# Shaping a nanobody against a nuclear transport factor 2 family protein

The starting design is a nanobody set against a helix and a neighbouring strand of its target, a nuclear transport factor 2 family protein from Halobacteria. Every structure and effect described here is computed, and none is measured.

Target sequence: MERDLVDVVWDALHERVGDDLRTVVQYDASSSAVKFRPDVRERYDLDERQQILDDAIVQQLSFSDQGSVFKTGDLKSFVRVFDEAWVLTWREPSNVKAGFLVSIQRDGEIATMEDVEYCIQYLDEEIEPRL

Starting design: EVQLVESGGGLVQPGGSLRLSCAASGFAISDGLSSWVRQAPGKGLEWIGRILSSGRTYYNPSLKSLVTISRDNSKNTLYLQMNSLRAEDTATYYCAKIIPVGEDEDYELFKFYWGQGTTVTVSS

Backbone model:
């Protein structure tokens, strides 16, 4: 199931943003499945890829208690904005240790912040019910 | 069977030092990434640092001067050395491991393992 769902998400997001899609990660407390654009994978060695996963999980756990400060409901997801990429972290609402990480080329030719919002809505509406 | 077992916790006086151990079985500790995380009573998890399969280490900047992560491959054990301990360092300390378990040209699968934790109490 892990690989199948990562492939489903990849295909849907790739249809939206094309080659600007960099990485899709599905994770939970015990595992992760990762799909890459080939050049993105080659940019990192295995240690560096594992370090990215460790960081994502630690950040997810560290932010679990911030939802009520703004009285706007639960924290759904967040986006880190880097020079070359947007990195979206999406939480499974029923399992704070599970979710998706999606990275999208920021300096590419296709994707905009509107497309990052589309990714959030896609995960909320199409993927969450399947989890 | 893959297991991580922390030990070395206990009561220590302020200003003291303590070395925690994380014994690994079912895999080589040098394979993949290992990390230390702690949880103070009533608080969320706090990342302490990580050691890569290369041996390179990275630390939480707020703790960097107080902690050192190392490993002994012959004993298959990860260590956390803590110095100048304060009451605020009272916490349960966990080791964690990321292990690659599958791959394809555009796909990777990893497993995560966590120990049960060992408790450190810093008190007079």
């Amino acid at each position: 199931m892990e690989r199948d769902l990562v492939d489903v998400v990849w295909d849907a997001l790739h249809e939206r943003v094309g080659d600007d899609l960099r990485t899709v990660v599905q994770y939970d407390a015990s595992s992760s499945a990762v799909k890459f654009r080939p050049d993105v994978r080659e940019r990192y060695d295995l240690d560096e890829r594992q370090q990215i996963l460790d960081d994502a999980i630690v950040q997810q756990l560290s932010f679990s208690d911030q939802g009520s400060v703004f009285k706007t409901g639960d924290l759904k997801s967040f986006v880190r904005v880097f020079d070359e990429a947007w990195v979206l972290t999406w939480r499974e609402p029923s399992n704070v240790k599970a979710g998706f990480l999606v990275s999208i080329q920021r300096d590419g030719e296709i994707a905009t912040m509107e497309d990052v919002e589309y990714c959030i809505q896609y995960l909320d509406e199409e993927i969450e019910p399947r989890l | 069977e893959v297991q991580l077992v922390e030990s070395g916790g206990g009561l220590v006086q302020p200003g003291g030092s303590l070395r925690l151990s994380c014994a690994a079985s079912g895999f080589a500790i040098s394979d993949g990434l290992s990390s230390w995380v702690r949880q103070a009573p009533g608080k969320g998890l706090e990342w302490i640092g990580r050691i890569l399969s290369s041996g390179r280490t990275y630390y939480n900047p707020s703790l960097k001067s107080l902690v050192t992560i190392s490993r002994d491959n012959s004993k298959n054990t990860l260590y956390l050395q803590m110095n100048s301990l304060r009451a605020e360092d009272t916490a349960t300390y966990y080791c964690a491991k990321i292990i690659p378990v599958g791959e394809d040209e555009d796909y990777e699968l990893f497993k995560f393992y966590w120990g049960q934790g060992t408790t450190v109490t810093v008190s007079s």

Residues are numbered sequentially along each chain, not by an antibody scheme. The binder's CDR1 and CDR2 gather around target helix residues D47, Q50, Q51 and D54, while its framework meets target V58 and L61. CDR3 pairs backbone to backbone with target S30, S32, V34 and F36, and its acidic side chains form salt bridges with target R3, R41 and R49.

Each candidate is made from the parent, the best design so far, and replaces it only by improving on it.

## 1. R50→H

Binder R50, in CDR2, lies against target Q51 and forms a salt bridge with target D54. What happens with histidine there?

Result: Predicted affinity is higher, and this candidate becomes the parent. H50 gives up the salt bridge but hydrogen-bonds to both residues, suggesting that well-placed polar contacts matter more here than charge.

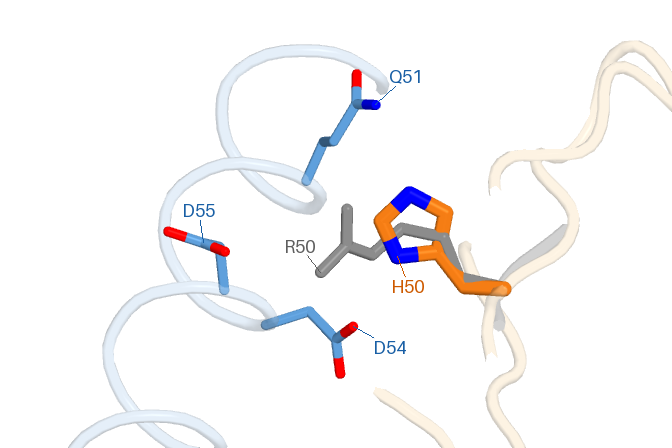
R50→H, with the old side chain gray, the new one orange, and target Q51, D54 and D55 blue. In every panel, a dashed line is a polar contact in that particular model; some don't hold up in repeat predictions, and the text doesn't count them.

## 2. L33→I + S35→G

In CDR1, L33 rests against target Q50, Q51 and D54, and binder S35 hydrogen-bonds to that aspartate. How do isoleucine and glycine fare?

Result: Computed binding goes down sharply, and the model cannot place the binder reliably. Altered branching or the missing hydroxyl could be responsible, but there are no dependable contacts to judge by.

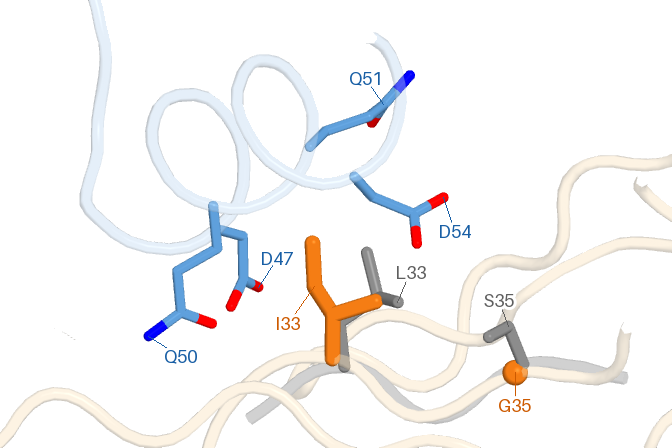
L33→I + S35→G beside target D47, Q50, Q51 and D54.

## 3. G32→T + Y58→R

G32 in CDR1 only grazes target Q50, while Y58 in CDR2 leans on target Q51. What do threonine and arginine bring?

Result: The pair is predicted to be tolerated, with no real gain, so the parent stays. Binder T32 remains peripheral and R58 forms a salt bridge with target D55. Contacts lost at target L53, L61 and S62 may offset that bridge.

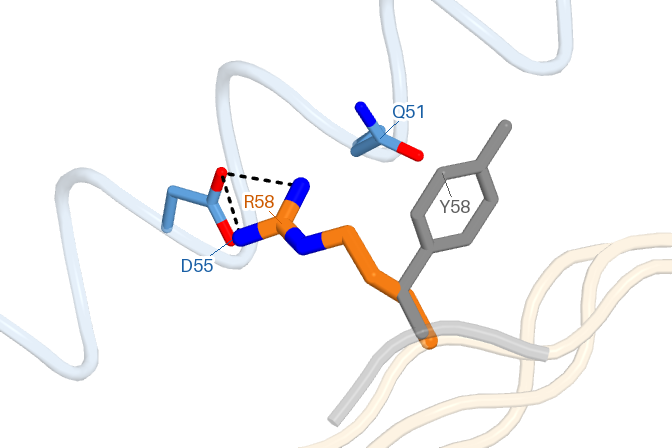
Y58→R near target Q51 and D55.

## 4. Y107→L + F112→I

In CDR3, Y107 touches target R3 and A33. Binder F112 covers target A29 through S32 and I57, with a backbone hydrogen bond to target S30. What if both aromatics become aliphatic?

Result: Computed binding goes up, and both mutations are carried forward. L107 now meets target V6 and K35, and binder D106 also settles against that lysine. I112 keeps the backbone bond and touches target S30, S31 and I57. The smaller side chains may fit better, though neither mutation can be credited alone.

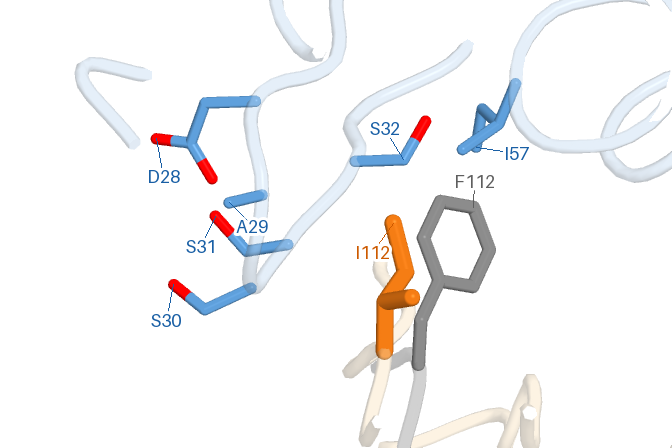
F112→I among target D28 through S32 and I57.

## 5. L52→T + I98→L

L52 in CDR2 contacts target D47 and Q51, and I98 in CDR3 sits on target L53 and D54. What follows from threonine and leucine in their places?

Result: Predicted affinity is much lower. T52 keeps the same partners, L98 trades target D54 for Q50, and binder H50 loses its hydrogen bond to target Q51. Either mutation could be disturbing the fit along the helix.

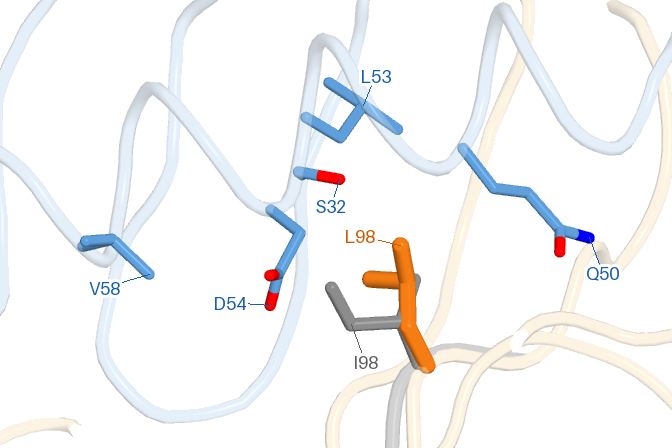
I98→L with target Q50, L53 and D54.

## 6. H50→N + L107→Y

Binder H50 hydrogen-bonds to target Q51 and D54 and presses against the latter, while binder L107 touches target V6 and K35. How does asparagine work alongside a restored tyrosine?

Result: The combination is predicted to be severely damaging. N50 keeps both hydrogen bonds but not the packing. Y107 contacts target R3, V6 and A33, and neither it nor binder D106 now rests on target K35. Lost packing at either site may be the cost.

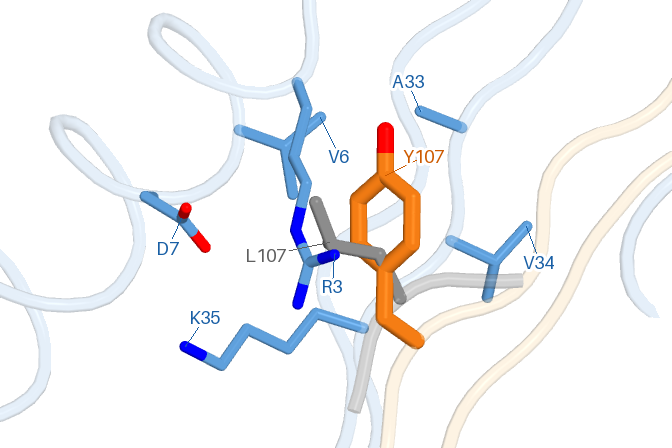
L107→Y near target R3, V6, A33 and K35.

## 7. F110→Y

F110 in CDR3 lies among target V34, Q50 and L53, its backbone bonded to target S32. Does adding a hydroxyl matter?

Result: Computed binding is essentially unchanged, and the parent is retained. Y110 preserves those contacts and adds packing against target S32, so the shared ring probably does the work.

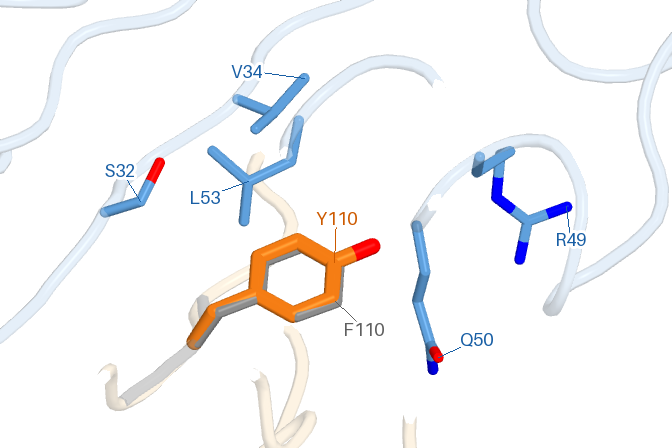
F110→Y among target S32, V34, Q50 and L53.

## 8. I112→V

Binder I112 touches target S30, S31 and I57. What is the effect of trimming it by one carbon?

Result: Predicted affinity is lower. V112 has the same partners, although binder H50 no longer presses on target D54. The local contacts do not explain the drop; valine may simply fill the space less well.

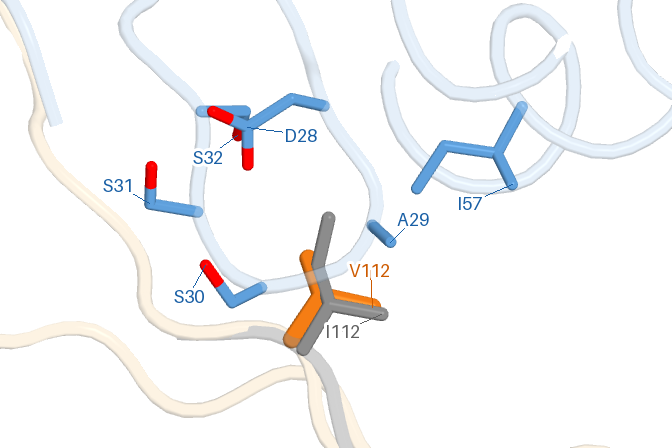
I112→V beside target S30, S31 and I57.

## 9. L33→V + H50→Y

Binder L33 spans target Q50, Q51 and D54, and binder H50 hydrogen-bonds to the last two. What if one shrinks while the other grows?

Result: Computed binding goes down steeply. V33 contacts target D47 and Q50 instead, and Y50 lies against target Q51 and D54 without hydrogen-bonding to them. Both changes plausibly loosen the hold on this patch.

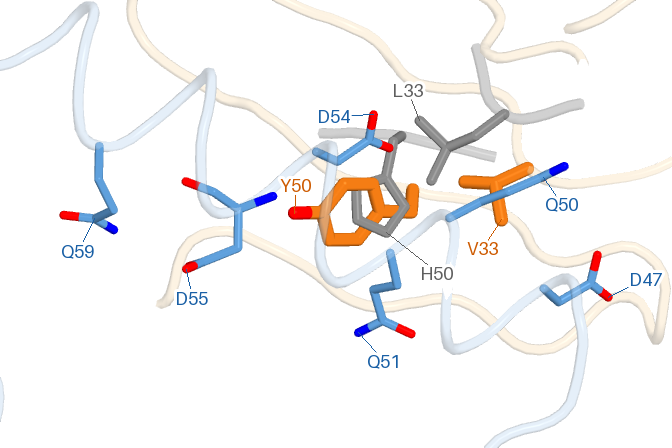
L33→V + H50→Y facing target D47, Q50, Q51 and D54.

## 10. I112→N

Binder I112 sits between polar target residues S30 and S31 and the hydrophobic target I57. How does an amide suit this mixed setting?

Result: The mutation is predicted to be damaging. N112 adds hydrogen bonds to target S32 and the backbone of target D28 and S31, but loses I57. The new bonds probably fail to repay the lost hydrophobic contact and the cost of shedding water.

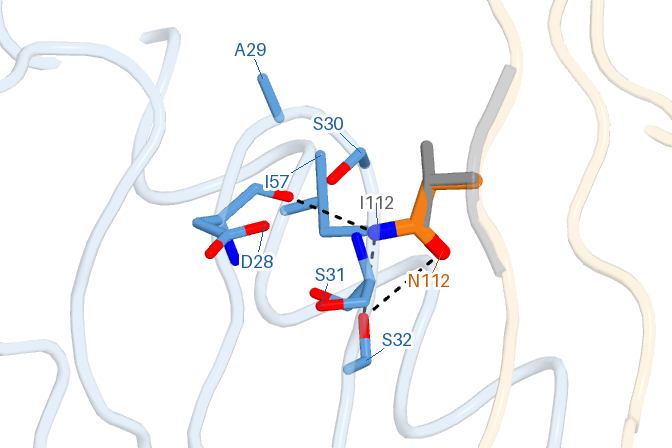
I112→N with target D28, S30, S31, S32 and I57.

## 11. K111→Y + I112→R

In CDR3, K111 just brushes target S30 and S31, while I112 nestles against both and target I57. What do tyrosine and arginine do here?

Result: Predicted affinity is lower. Y111 rests on target S31, and R112 reaches target A29, S30 and I57, while binder L107 loses target K35. Charge may be unwelcome beside I57, but the two mutations cannot be separated.

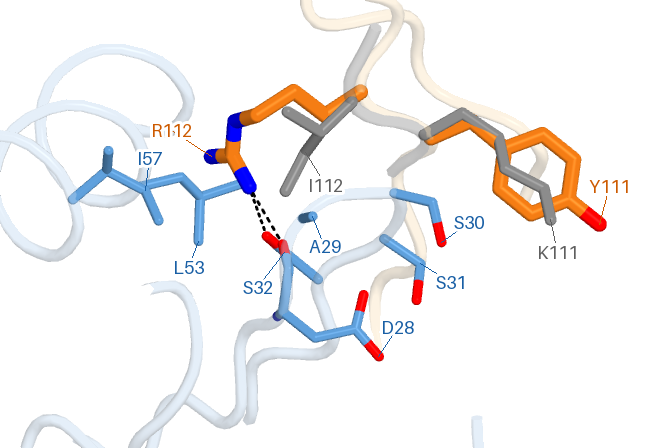
K111→Y + I112→R near target A29, S30, S31 and I57.

## 12. L52→F

Binder L52 lies across target D47 and Q51. How does an aromatic ring compare?

Result: Computed binding goes down a long way. F52 loses target D47, and binder L33, H50 and Y58 each lose an interaction with target Q51. The bulky ring appears to disrupt its neighbours.

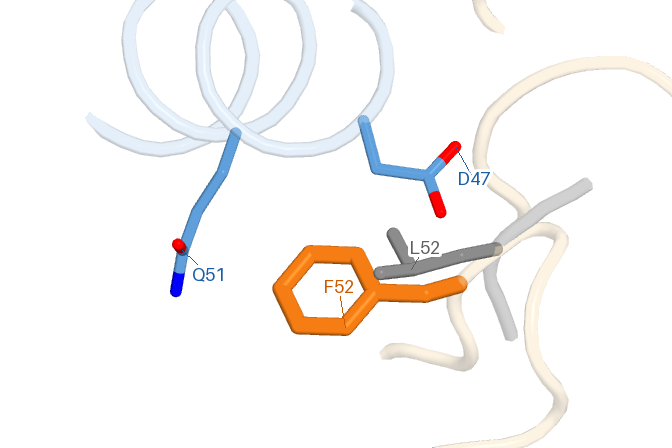
L52→F beside target D47 and Q51.

## 13. L52→V + F110→Y

Binder L52 touches target D47 and Q51, and binder F110 touches target V34, Q50 and L53. What comes of pairing valine with tyrosine?

Result: The pair is predicted to be advantageous and makes the new parent. V52 keeps both partners, binder S53 gains a backbone hydrogen bond to target D47, and Y110 stays on target V34 and L53. Since F110→Y alone is neutral, valine probably supplies the gain, alone or together with it, perhaps by letting CDR2 sit closer.

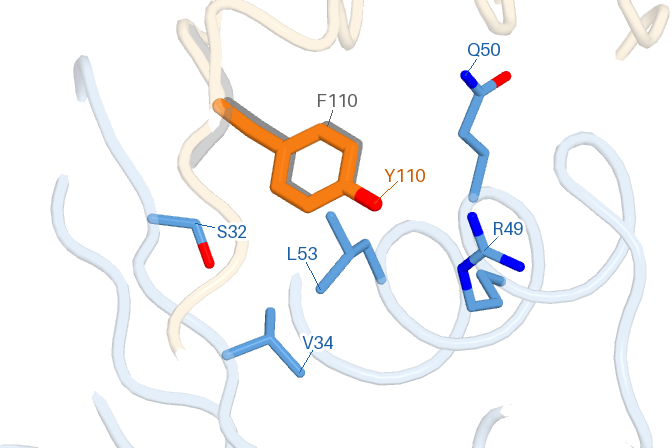
F110→Y with target S32, V34, Q50 and L53.

## 14. V52→K + L107→Y

Binder V52 contacts target D47 and Q51, and binder L107 contacts target R3, V6 and K35. What happens with lysine near the aspartate and tyrosine back in CDR3?

Result: Predicted affinity is far lower. K52 hydrogen-bonds to target Q51 but forms no salt bridge with D47, and binder H50 loses its own bond to Q51. Y107 trades target K35 for A33. Either disturbance could account for the drop.

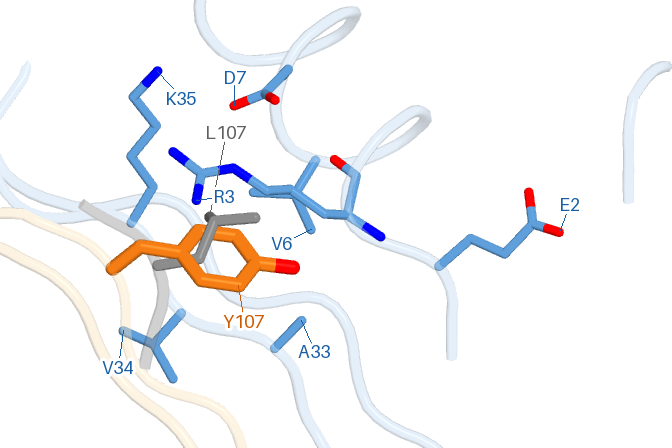
L107→Y among target R3, V6, A33 and K35.

## 15. L33→A + L107→Y

Binder L33 covers target Q50, Q51 and D54, and binder L107 lies on target R3, V6 and K35. How does the same tyrosine fare when paired with alanine?

Result: This candidate is predicted to be strongly damaging. A33 no longer reaches target Q50, Y107 again leaves target K35, and binder H50 loses its hydrogen bond to target Q51. Thinner coverage of the helix may contribute, though the blame cannot be divided.

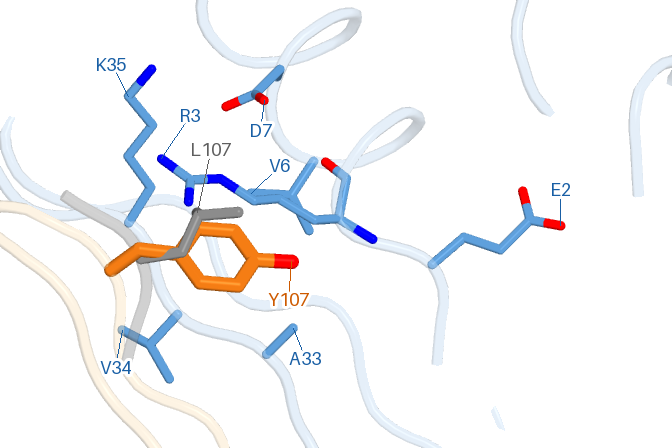
L107→Y beside target R3, V6, A33 and K35.

## 16. S35→Y

Binder S35 hydrogen-bonds to target D54. What if its hydroxyl is carried on a much larger side chain?

Result: Computed binding goes down drastically. Y35 still bonds to the aspartate, but binder W47 loses its interactions with target D54 and Q59, and binder L33 loses target Q51. Crowding is the likely cause.

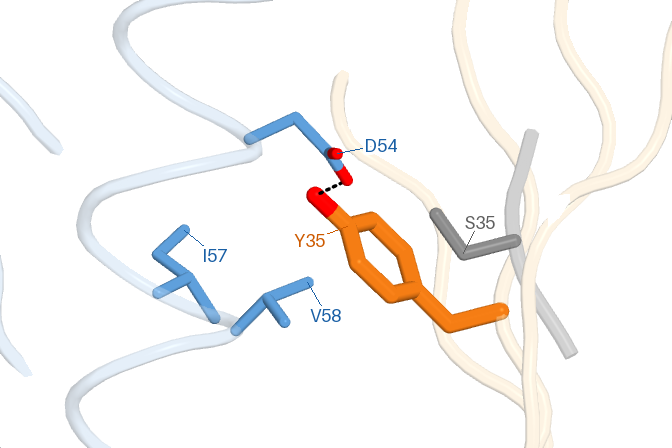
S35→Y near target D54, I57 and V58.

## 17. L33→T

Binder L33 lies over target Q50, Q51 and D54 and makes a backbone hydrogen bond to the first. How does a small polar residue compare?

Result: Predicted affinity is much lower. T33 keeps the backbone bond but none of the packing, and binder H50 loses its hydrogen bond to target Q51. This single mutation suggests that leucine's nonpolar bulk supports the whole patch.

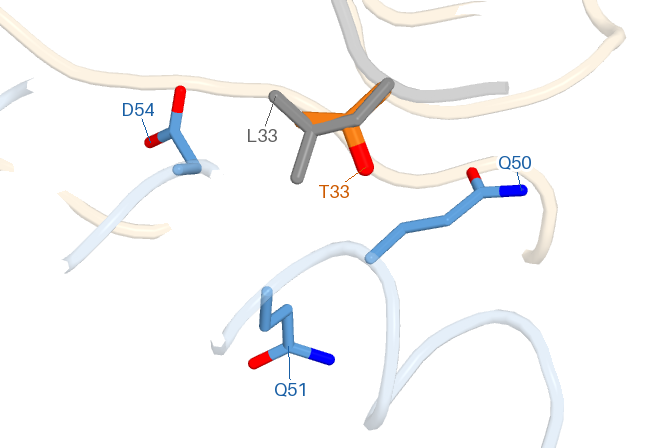
L33→T facing target Q50, Q51 and D54.

## 18. H50→R + I98→S

Binder H50 hydrogen-bonds to target Q51 and D54, and binder I98 rests on target L53 and D54. What happens when arginine returns alongside a serine?

Result: The pair is predicted to be severely damaging. R50 restores the salt bridge to target D54, while S98 makes no lasting contact with the target. Arginine already trails histidine in the first candidate, and losing isoleucine's packing probably adds to the cost.

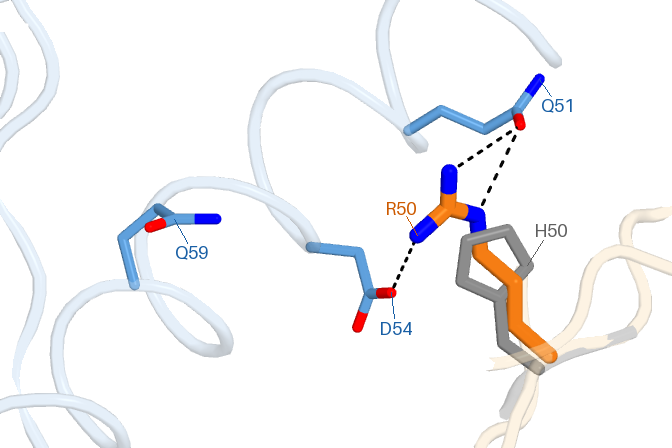
H50→R with target Q51, D54 and Q59.

## The final design

Candidate 13 is the best overall, carrying R50→H + L52→V + Y107→L + F110→Y + F112→I. Its predicted affinity is far higher than the starting design's, and its interface is modelled with confidence.

Final sequence: EVQLVESGGGLVQPGGSLRLSCAASGFAISDGLSSWVRQAPGKGLEWIGHIVSSGRTYYNPSLKSLVTISRDNSKNTLYLQMNSLRAEDTATYYCAKIIPVGEDEDLELYKIYWGQGTTVTVSS

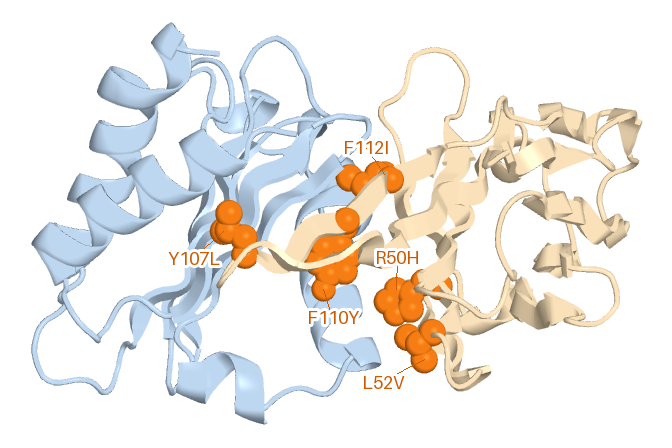
The final complex, with the target pale blue, the binder pale orange and side chains that differ from the start as orange spheres.

## What this target wants from a binder

Along the target helix from D47 to D54, the predictions favor closely fitted binder side chains: leucine at 33, a small serine at 35, a histidine at 50 that both packs and hydrogen-bonds, and a compact valine at 52. Isoleucine at 98 also looks worth keeping, although it is changed only in pairs.

In CDR3, they favor backbone pairing with target S30, S32 and V34, with phenylalanine or tyrosine at binder position 110 and isoleucine at 112 against target I57. Leucine at 107 appears preferable to tyrosine, again on paired evidence. Binder E103, D104 and E108 supply salt bridges to the target's arginines, and framework L45, W47 and W114 cover the helix's far end, but none of these is varied.

The predictions argue against bulky rings at binder positions 35 and 52, and against shorter or polar side chains at 33 and 112. They give little reward for a new hydrogen bond or salt bridge that comes at the expense of existing packing.